The target is the phage gp6-like head-tail connector protein from Lacticaseibacillus saniviri, or possibly one domain of it: MHITHSGEDEYLQDLLDQAQKAVGEITGDTVEGETLPPEFQELIFERARYAYNDQLEFFNENFRDALLSRALQNYKPGGDTDE

The starting binder is a nanobody, numbered sequentially rather than by an antibody scheme: EVQLVESGGGTVQPGGSLRLSCEVSGTIFFILTMGWDRQAPGKQRELVATINFVGRAKYADSVKGRFAISRDKDKNTVYLEMNNLKPEDTAVYYCDVSYLGNFFSNTRHSWGQGTQVTVSS

Computed backbone of the complex, before any changes:
């Protein structure tokens, strides 16, 4: 593998984008402003890391408690609200 | 904005060692890759080593086995340990970073001002 700064960066960005979508669907987290909740960001990073290492099939089980904790923090009972 | 501050350069004899440090600061959503480039007088800038956010390091052939890149994942700091230095390693060494400025932005790239490494008897 040749040393490259830009070619791998595109691949890494794709993994992070996929991770944001997948984790967000589970946890209910969304992007607001220029900052993300640290727990959401960490889950995005770890999913991307698992995908990079060809271990993605283990991510949900290994982070089940963290994913559930975020989902419960973001849960809004009763359906739609103006919030 | 993003700022990079290199340190650790200097003059050593052949066979000596140096450790470069680079601290990255500013508004950064996520760092993808950190690395070191170098440019000797009259030569093109060349990539020396990189380390990505998962910890995978890559090296130029000319430095493999002699240089080691690492990062502190709790700080935005990258290090280059240079061992068994040779006169051909003499150059200005630049820290570089590839990062996201916001969640959906294209990758951005920044370089430091450089630190001089001189290997001479």
């Amino acid at each position: 593998m040749h040393i490259t700064h830009s070619g791998e960066d595109e691949y890494l960005q794709d993994l992070l984008d996929q991770a944001q979508k997948a984790v967000g669907e589970i946890t209910g987290d969304t992007v607001e402003g220029e900052t993300l909740p640290p727990e959401f960001q960490e889950l995005i990073f770890e999913r991307a890391r698992y995908a990079y290492n060809d271990q993605l099939e283990f991510f949900n089980e290994n982070f089940r408690d963290a994913l559930l904790s975020r989902a419960l923090q973001n849960y809004k009972p009763g359906g739609d609200t103006d919030e | 904005e993003v700022q990079l501050v290199e340190s650790g350069g200097g003059t050593v004899q052949p066979g000596g060692s140096l450790r470069l440090s680079c601290e990255v600061s500013g508004t950064i959503f996520f760092i993808l890759t950190m690395g070191w480039d170098r440019q000797a007088p009259g030569k093109q800038r060349e990539l020396v080593a990189t380390i990505n956010f998962v910890g995978r390091a890559k090296y130029a052939d000319s430095v493999k086995g002699r240089f080691a890149i690492s990062r502190d994942k709790d700080k935005n700091t990258v290090y280059l340990e240079m061992n068994n230095l040779k006169p051909e390693d003499t150059a200005v060494y630049y820290c570089d970073v590839s990062y996201l400025g916001n969640f959906f932005s294209n990758t951005r790239h920044s370089w430091g001002q450089g630190t001089q490494v001189t290997v001479s008897s």

The site is mostly helical. One stretch of the target supplies Glu8, Asp9, Glu10, Leu12, Gln13, Leu16, Asp17 and Gln20, and another supplies Gln41, Ile44, Phe45, Ala48, Arg49 and Tyr52. Loops add Thr4 and His5 near the N terminus, along with Val31 and residues 33 to 36. Every structure and every effect on binding here comes from computation, not from experiment. Each variant is built on, and compared with, the best design so far, which I call the template.

We begin with A57I in CDR2, where the alanine has no lasting contact with the target. The predicted outcome is a loss of affinity, so the template stands. The variant cannot be placed reliably on the target. A bulky, β-branched residue may disturb CDR2, but there are no contacts to test that idea against.

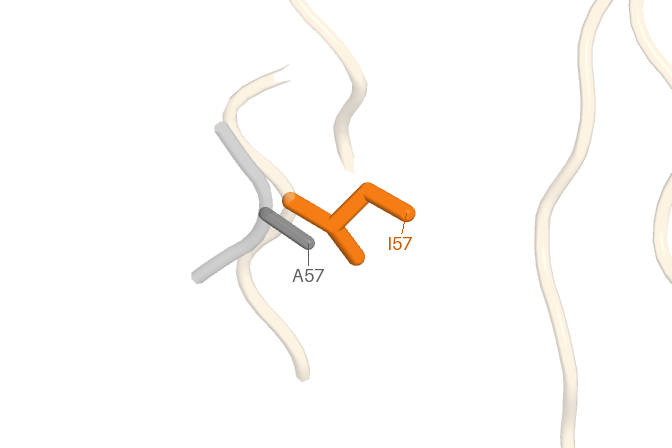
A57I, with the old side chain in gray and the new one in orange; target residues, blue in these close-ups, are too distant to appear here. Here and below, any dashes link polar atoms that lie close in one sampled model; some don't hold up in repeat predictions, and the text doesn't count them.

T107I replaces a CDR3 threonine that hydrogen-bonds to target Gln13. The predicted affinity exceeds that of the template, and the edit is carried forward. Ile107 lies against target Asp9, Glu10 and Gln13, and binder Leu32 now reaches Asp9 too. Even polar side chains have carbon stems, and covering these probably repays the lost hydrogen bond.

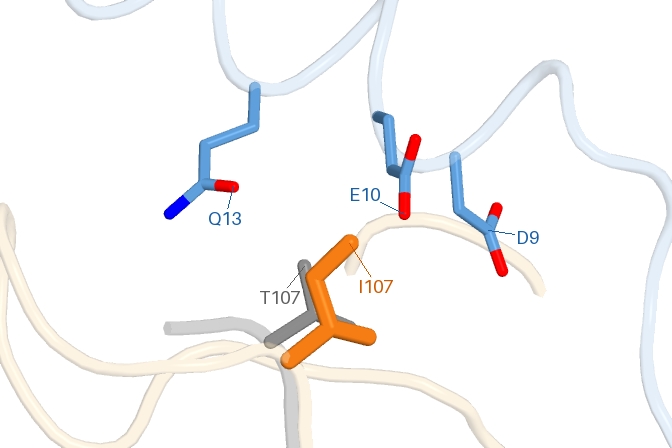
T107I beside target Asp9, Glu10 and Gln13.

G35D/L100F changes a CDR1 glycine with no regular target contact and a CDR3 leucine resting on target Gln13. Binding comes out weaker in the model, and neither edit is kept. Phe100 still meets Gln13 and Asp35 grazes target His5, but binder Thr50 and Ser98 lose His5, and binder Phe103 loses target Leu16. The added bulk may unsettle these neighbours, though either edit could be responsible.

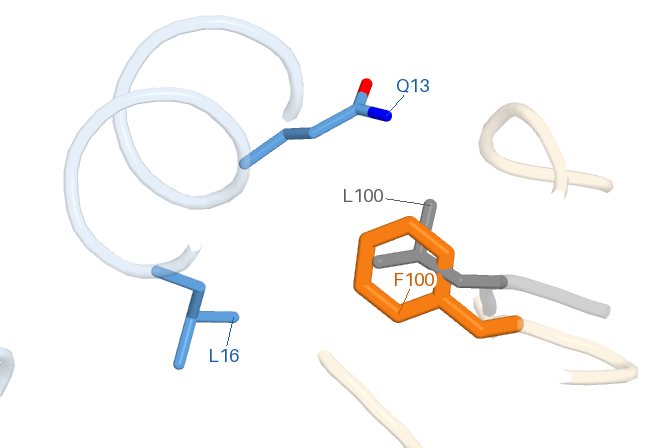
L100F with target Gln13 and Leu16.

In F53W/H109Q, the CDR2 phenylalanine starts out among target Leu12, Leu16, Phe45 and Ala48, and the CDR3 histidine against target Ile3. The prediction is a drop in affinity, and the template stays. Gln109 hydrogen-bonds to target His2. Trp53 keeps Leu12 and Ala48 and reaches Arg49, but gives up Leu16 and Phe45. The indole may fit this hydrophobic patch less well, although its effect is not isolated.

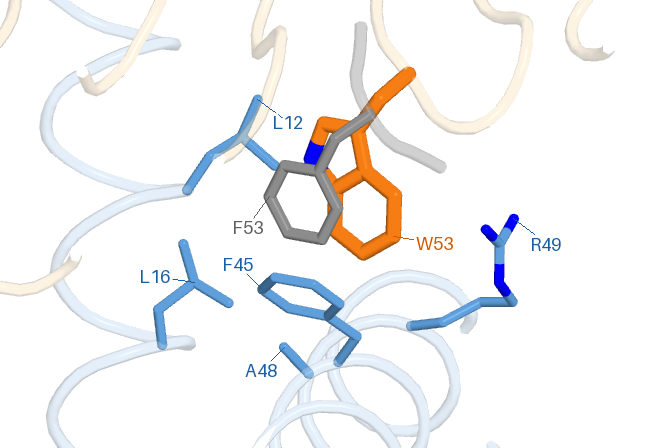
F53W among target Leu12, Leu16, Phe45, Ala48 and Arg49.

L32M alters a CDR1 leucine that sits against target Asp9 and Leu12. The computed affinity trails the template's by a wide margin, so the leucine remains. No dependable binding mode emerges. Methionine is similarly hydrophobic but longer, unbranched and more flexible, which suggests that shape matters here.

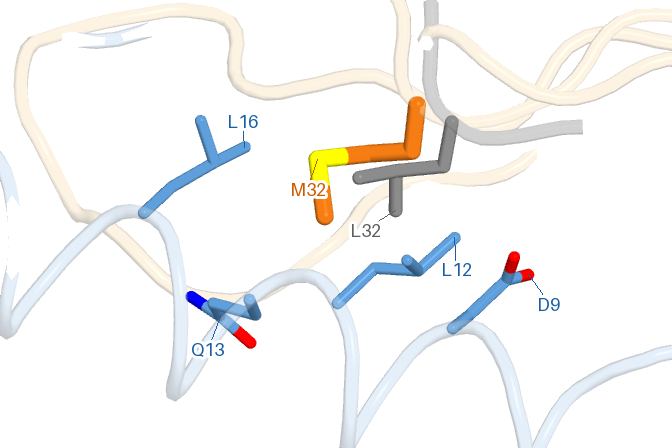
L32M near target Asp9, Leu12, Gln13 and Leu16.

T50S/S98A trims two small residues: Thr50 in CDR2 touches target His5, and Ser98 in CDR3 hydrogen-bonds to His5 and Asp9. Modelled binding is weaker, and the pair is dropped. Ser50 only brushes His5, and Ala98 only brushes Asp9. Losing a methyl at one position and a hydroxyl at the other plausibly loosens this polar corner, in proportions we cannot separate.

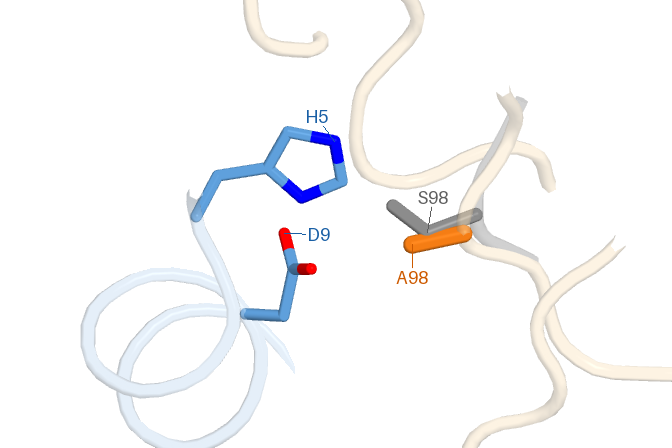
S98A with target His5 and Asp9.

L32P/F103Y pairs the leucine on target Asp9 and Leu12 with a CDR3 phenylalanine covering target Leu16, Gln20, Leu36 and Ile44. A large loss of affinity is predicted, and the template is unchanged. The model finds no convincing placement. Proline could distort CDR1, and the tyrosine hydroxyl could be awkward on a largely nonpolar surface. The methionine result makes me suspect position 32, without clearing 103.

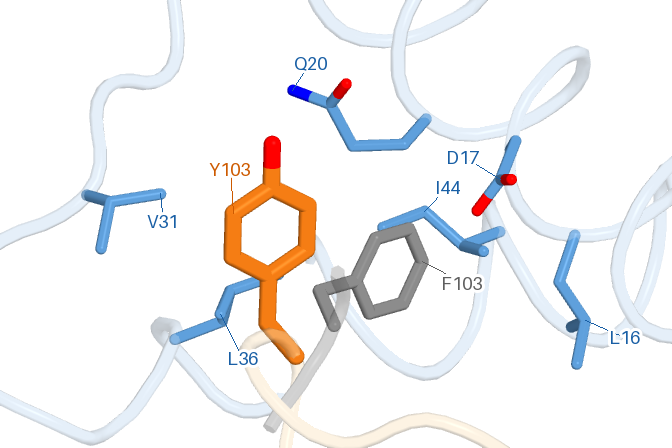
F103Y with target Leu16, Asp17, Gln20, Val31, Leu36 and Ile44.

V54E puts an acid in place of the CDR2 valine that leans on target Arg49 and Tyr52. Predicted affinity falls far below the template's, and the edit is discarded. One might imagine a salt bridge to Arg49, but the complex has no well-defined arrangement. Probably the valine offers a nonpolar face to the ring and the arginine's stem, where a carboxylate would be costly to desolvate.

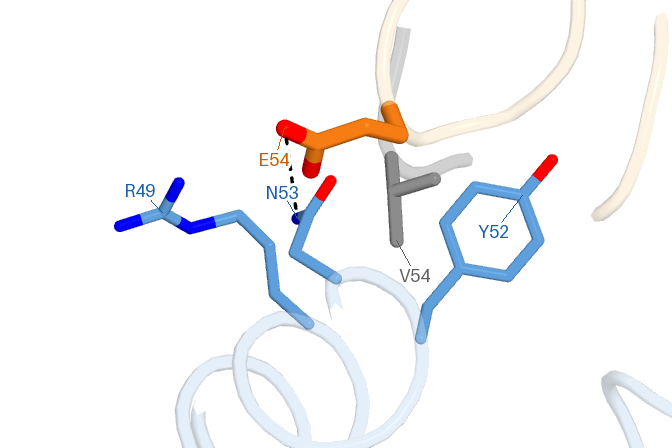
V54E beside target Arg49, Tyr52 and Asn53.

N102I changes a CDR3 asparagine that makes no persistent contact. Binding comes out stronger in the model, and this becomes the template. Ile102 settles on the target loop at Val31, Glu34 and Thr35, while binder Phe30 extends to target Leu36, Gln41 and Ile44. Binder Arg56 lets go of target Tyr52, Ser98 of His5, and Phe103 of Leu16. The binder appears to reseat, with the new packing outweighing those losses.

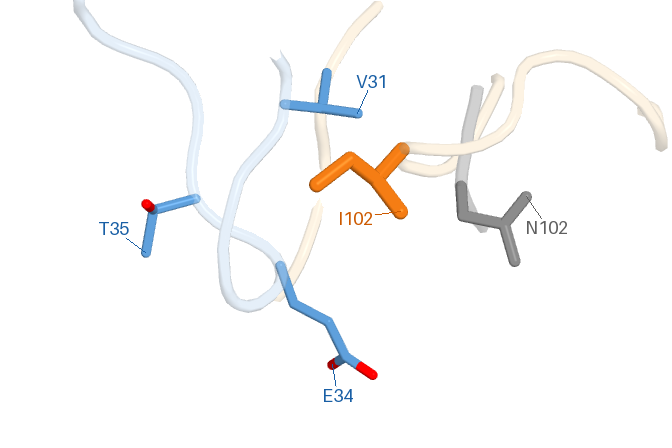
N102I with target Val31, Glu34 and Thr35.

G101K adds a side chain next door, where the glycine has no stable contact. The predicted result is lower affinity, so the glycine stays. Lys101 forms a salt bridge with target Glu34, and CDR2 gains contacts, but binder Phe29 loses Glu34, Leu100 loses target Leu16, and Phe104 loses its backbone hydrogen bond to target Gln13. An exposed ion pair is often worth little, and CDR3 may need glycine's flexibility.

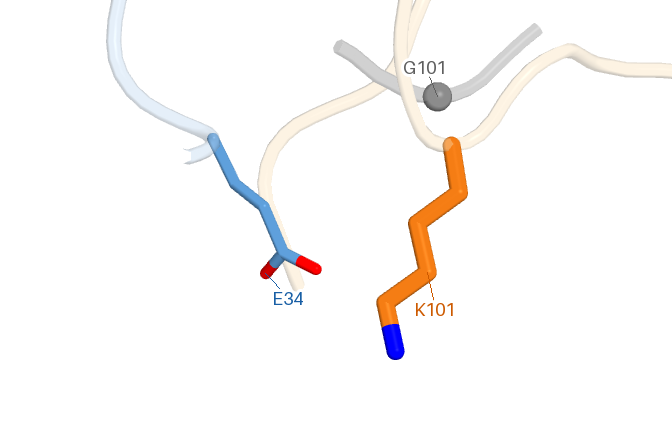
G101K and target Glu34.

F30P replaces the CDR1 ring that now spans target Leu16, Leu36, Gln41, Ile44 and Phe45. Its computed affinity trails that of the template, and it is not kept. Pro30 reaches only Phe45, and binder Phe29 loses its backbone hydrogen bond to Gln41. CDR2 picks up contacts, but these apparently cannot make up for leaving so much hydrophobic surface uncovered.

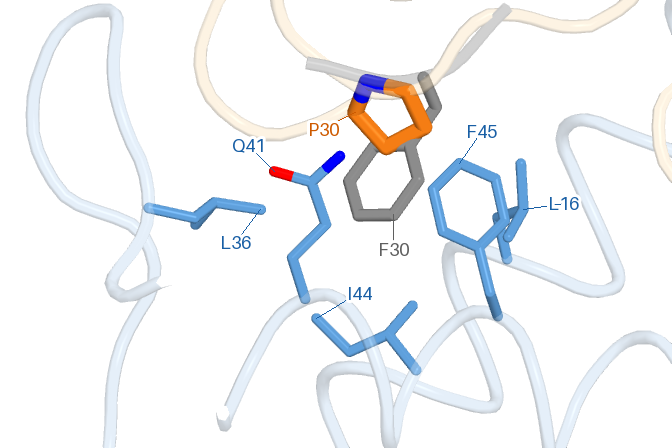
F30P with target Leu16, Leu36, Gln41, Ile44 and Phe45.

F53T shrinks the CDR2 residue lying on target Leu12, Leu16, Phe45 and Ala48. Modelled binding is much weaker, and the template holds. The variant has no trustworthy bound position. Threonine is presumably too small and polar for this patch; taken with the tryptophan variant, that points to a phenyl ring as the best fit tried.

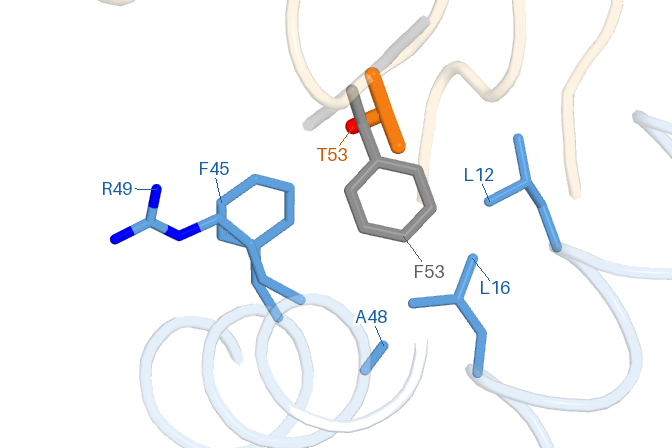
F53T with target Leu12, Leu16, Phe45, Ala48 and Arg49.

N106G removes a CDR3 side chain that only skims target Gln13. Affinity is predicted to fall, so the asparagine is retained. Gly106 skims Gln13 too, but binder Ser105 loses its backbone hydrogen bond to that residue, and binder Phe29 comes off target Glu34. The cost looks indirect, perhaps from a floppier loop.

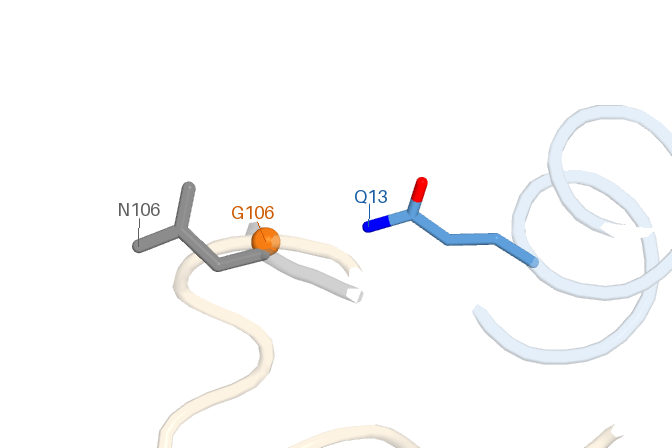
N106G next to target Gln13.

I107T restores the original threonine where isoleucine covers target Asp9, Glu10 and Gln13. The predicted affinity is far below the template's, and Ile107 stays. The model no longer settles on a complex, although it did with threonine in the starting design. The reseated interface may depend more heavily on this packing.

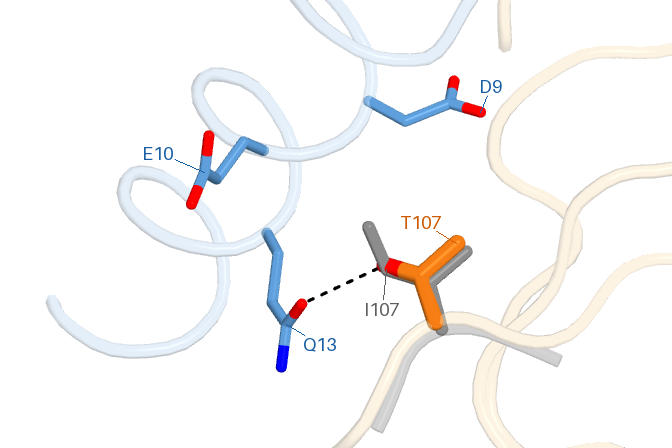
I107T with target Asp9, Glu10 and Gln13.

F30Y/I107Y puts tyrosine both at the ring spanning target Leu16, Leu36, Gln41, Ile44 and Phe45 and at the isoleucine on target Asp9, Glu10 and Gln13. Binding comes out far weaker in the model, and both edits are dropped. Tyr30 retains only Phe45. Tyr107 hydrogen-bonds to Asp9 and keeps Gln13, but loses Glu10. Despite gains in CDR2, binder Leu100 leaves Leu16 and Ser105 loses its bond to Gln13. Either tyrosine may be too large or polar for its seat.

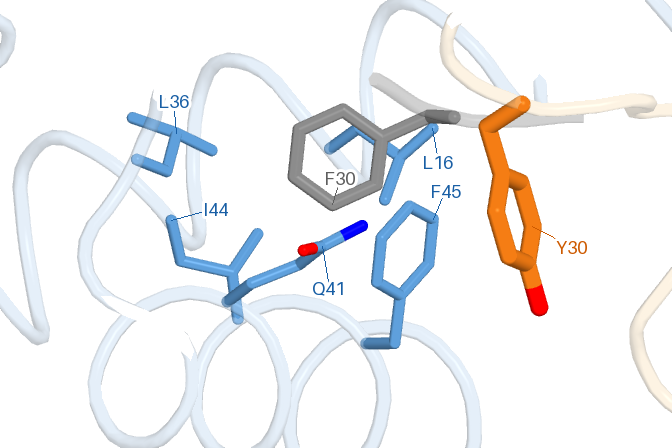
F30Y with target Leu16, Leu36, Gln41, Ile44 and Phe45.

F29W/F103L changes two phenylalanines. Phe29 in CDR1 rests on target Glu34, Thr35 and Leu36, with a backbone hydrogen bond to Gln41, while Phe103 in this template has no consistent contact. The prediction is a gain of affinity, and both edits go forward. Trp29 covers Val31, Glu34 and Leu36, keeps the Gln41 bond and adds one to the backbone of Glu34; binder Arg56 also regains target Tyr52. Leu103 stays off the target. The indole, with its broad face and NH donor, is the tempting explanation, but neither edit is tested alone.

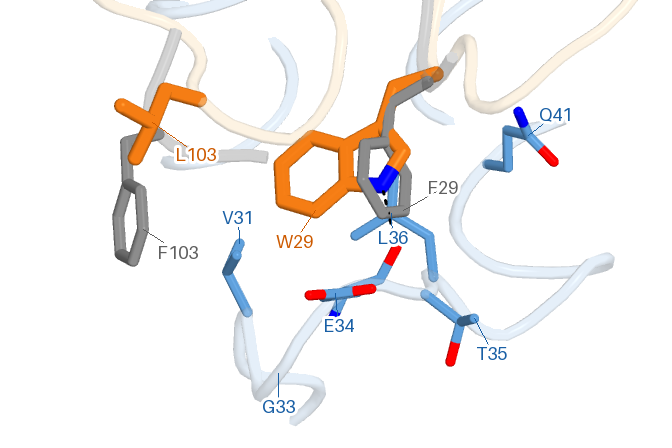
F29W/F103L with target Val31, Gly33, Glu34, Thr35, Leu36 and Gln41.

F30W/I107V enlarges the ring on target Leu16, Leu36, Gln41, Ile44 and Phe45 and shortens the residue on target Asp9, Glu10 and Gln13. Computed affinity trails the template's substantially, so neither is adopted. Trp30 keeps the same partners, but Val107 holds only Asp9. Binder Leu100 and Phe104 lose Leu16, and Phe104 also loses Ile44. The indole may crowd CDR3 out, the valine may be too short, or both.

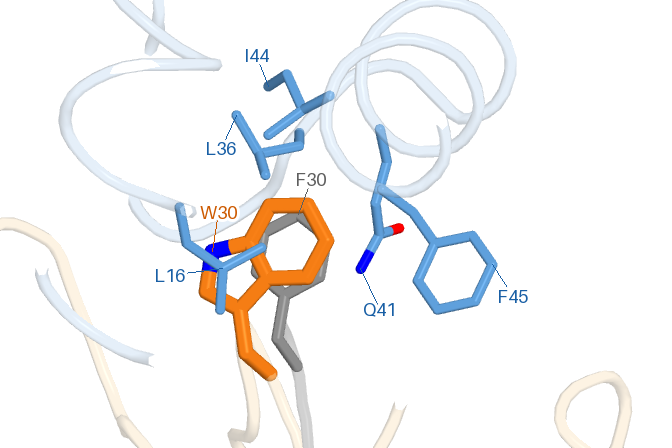
F30W with target Leu16, Leu36, Gln41, Ile44 and Phe45.

F104Y adds a hydroxyl to a CDR3 ring that now lies on target Leu16, Asp17, Gln20 and Ile44, with its backbone hydrogen-bonded to Gln13. Modelled binding is weaker, and the phenylalanine is kept. Tyr104 makes no sustained contact, and binder Leu100 loses Leu16. There is probably no room or partner for the hydroxyl, so the loop shifts away.

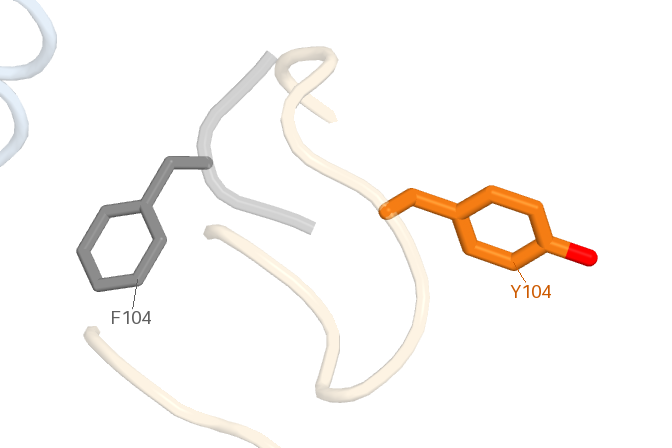
F104Y, with the old binder overlaid on the new pose and no target residue near enough to draw.

H109G removes a CDR3 histidine that by now only grazes target His5. The predicted affinity is about unchanged, and the template stands. Gly109 is out of contact. Binder Leu32, Thr33 and Asn52 gain interactions with target Gln13, His5 and Glu8 respectively, while binder Trp29 loses target Glu34 and Phe104 its bond to Gln13. These shifts seem to cancel, suggesting that the histidine contributes little.

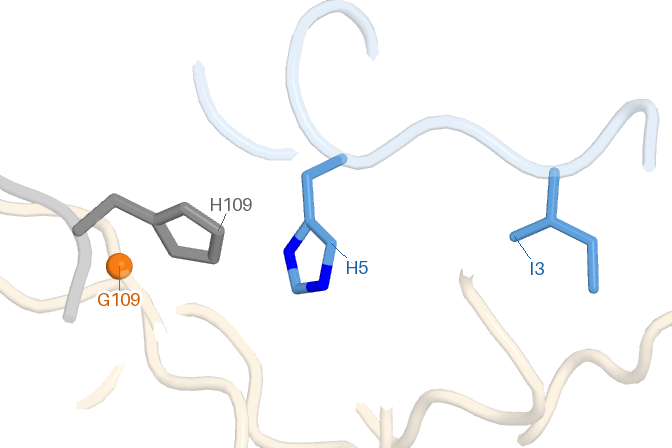
H109G near target Ile3 and His5.

The best design overall carries F29W/N102I/F103L/T107I. It is predicted to bind far better than the starting nanobody, with moderate confidence in the modelled interface: EVQLVESGGGTVQPGGSLRLSCEVSGTIWFILTMGWDRQAPGKQRELVATINFVGRAKYADSVKGRFAISRDKDKNTVYLEMNNLKPEDTAVYYCDVSYLGILFSNIRHSWGQGTQVTVSS

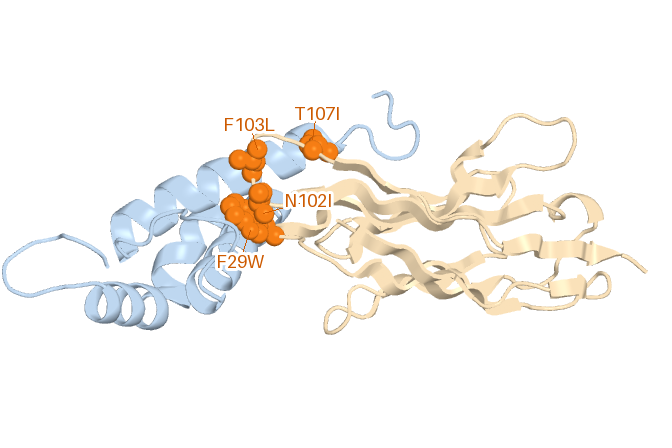
The whole final complex, with the target pale blue, the binder pale orange and the side chains that differ from the start as orange spheres.

For this target, the predictions favor closely fitted hydrophobic side chains. Three binder phenylalanines converge on target Leu16: Phe30 from the side of Leu36, Ile44 and Phe45, Phe53 from Leu12 and Ala48, and Phe104 from Asp17 and Gln20. Around them, the preferred binder residues are leucine at 32, valine at 54, and isoleucine at 107, which covers target Asp9, Glu10 and Gln13. The target loop around Glu34 takes binder Ile102 well, and Trp29 too, at least in company with Leu103.

The polar contacts to preserve are those of binder Thr33, Asp96 and Ser98 with target His5 and Asp9, of binder Asn52 with target Glu8 and Tyr52, and of the binder backbone with target Gln13 and Gln41. Binder Ala57, Gly101 and Asn106 are best left alone despite touching little, whereas position 109 tolerates glycine. The predictions discourage shrinking, enlarging or hydroxylating the three central rings, though several of those edits come only in pairs. They also discourage adding a charge at binder position 54 or 101 merely because an opposite charge lies nearby on the target.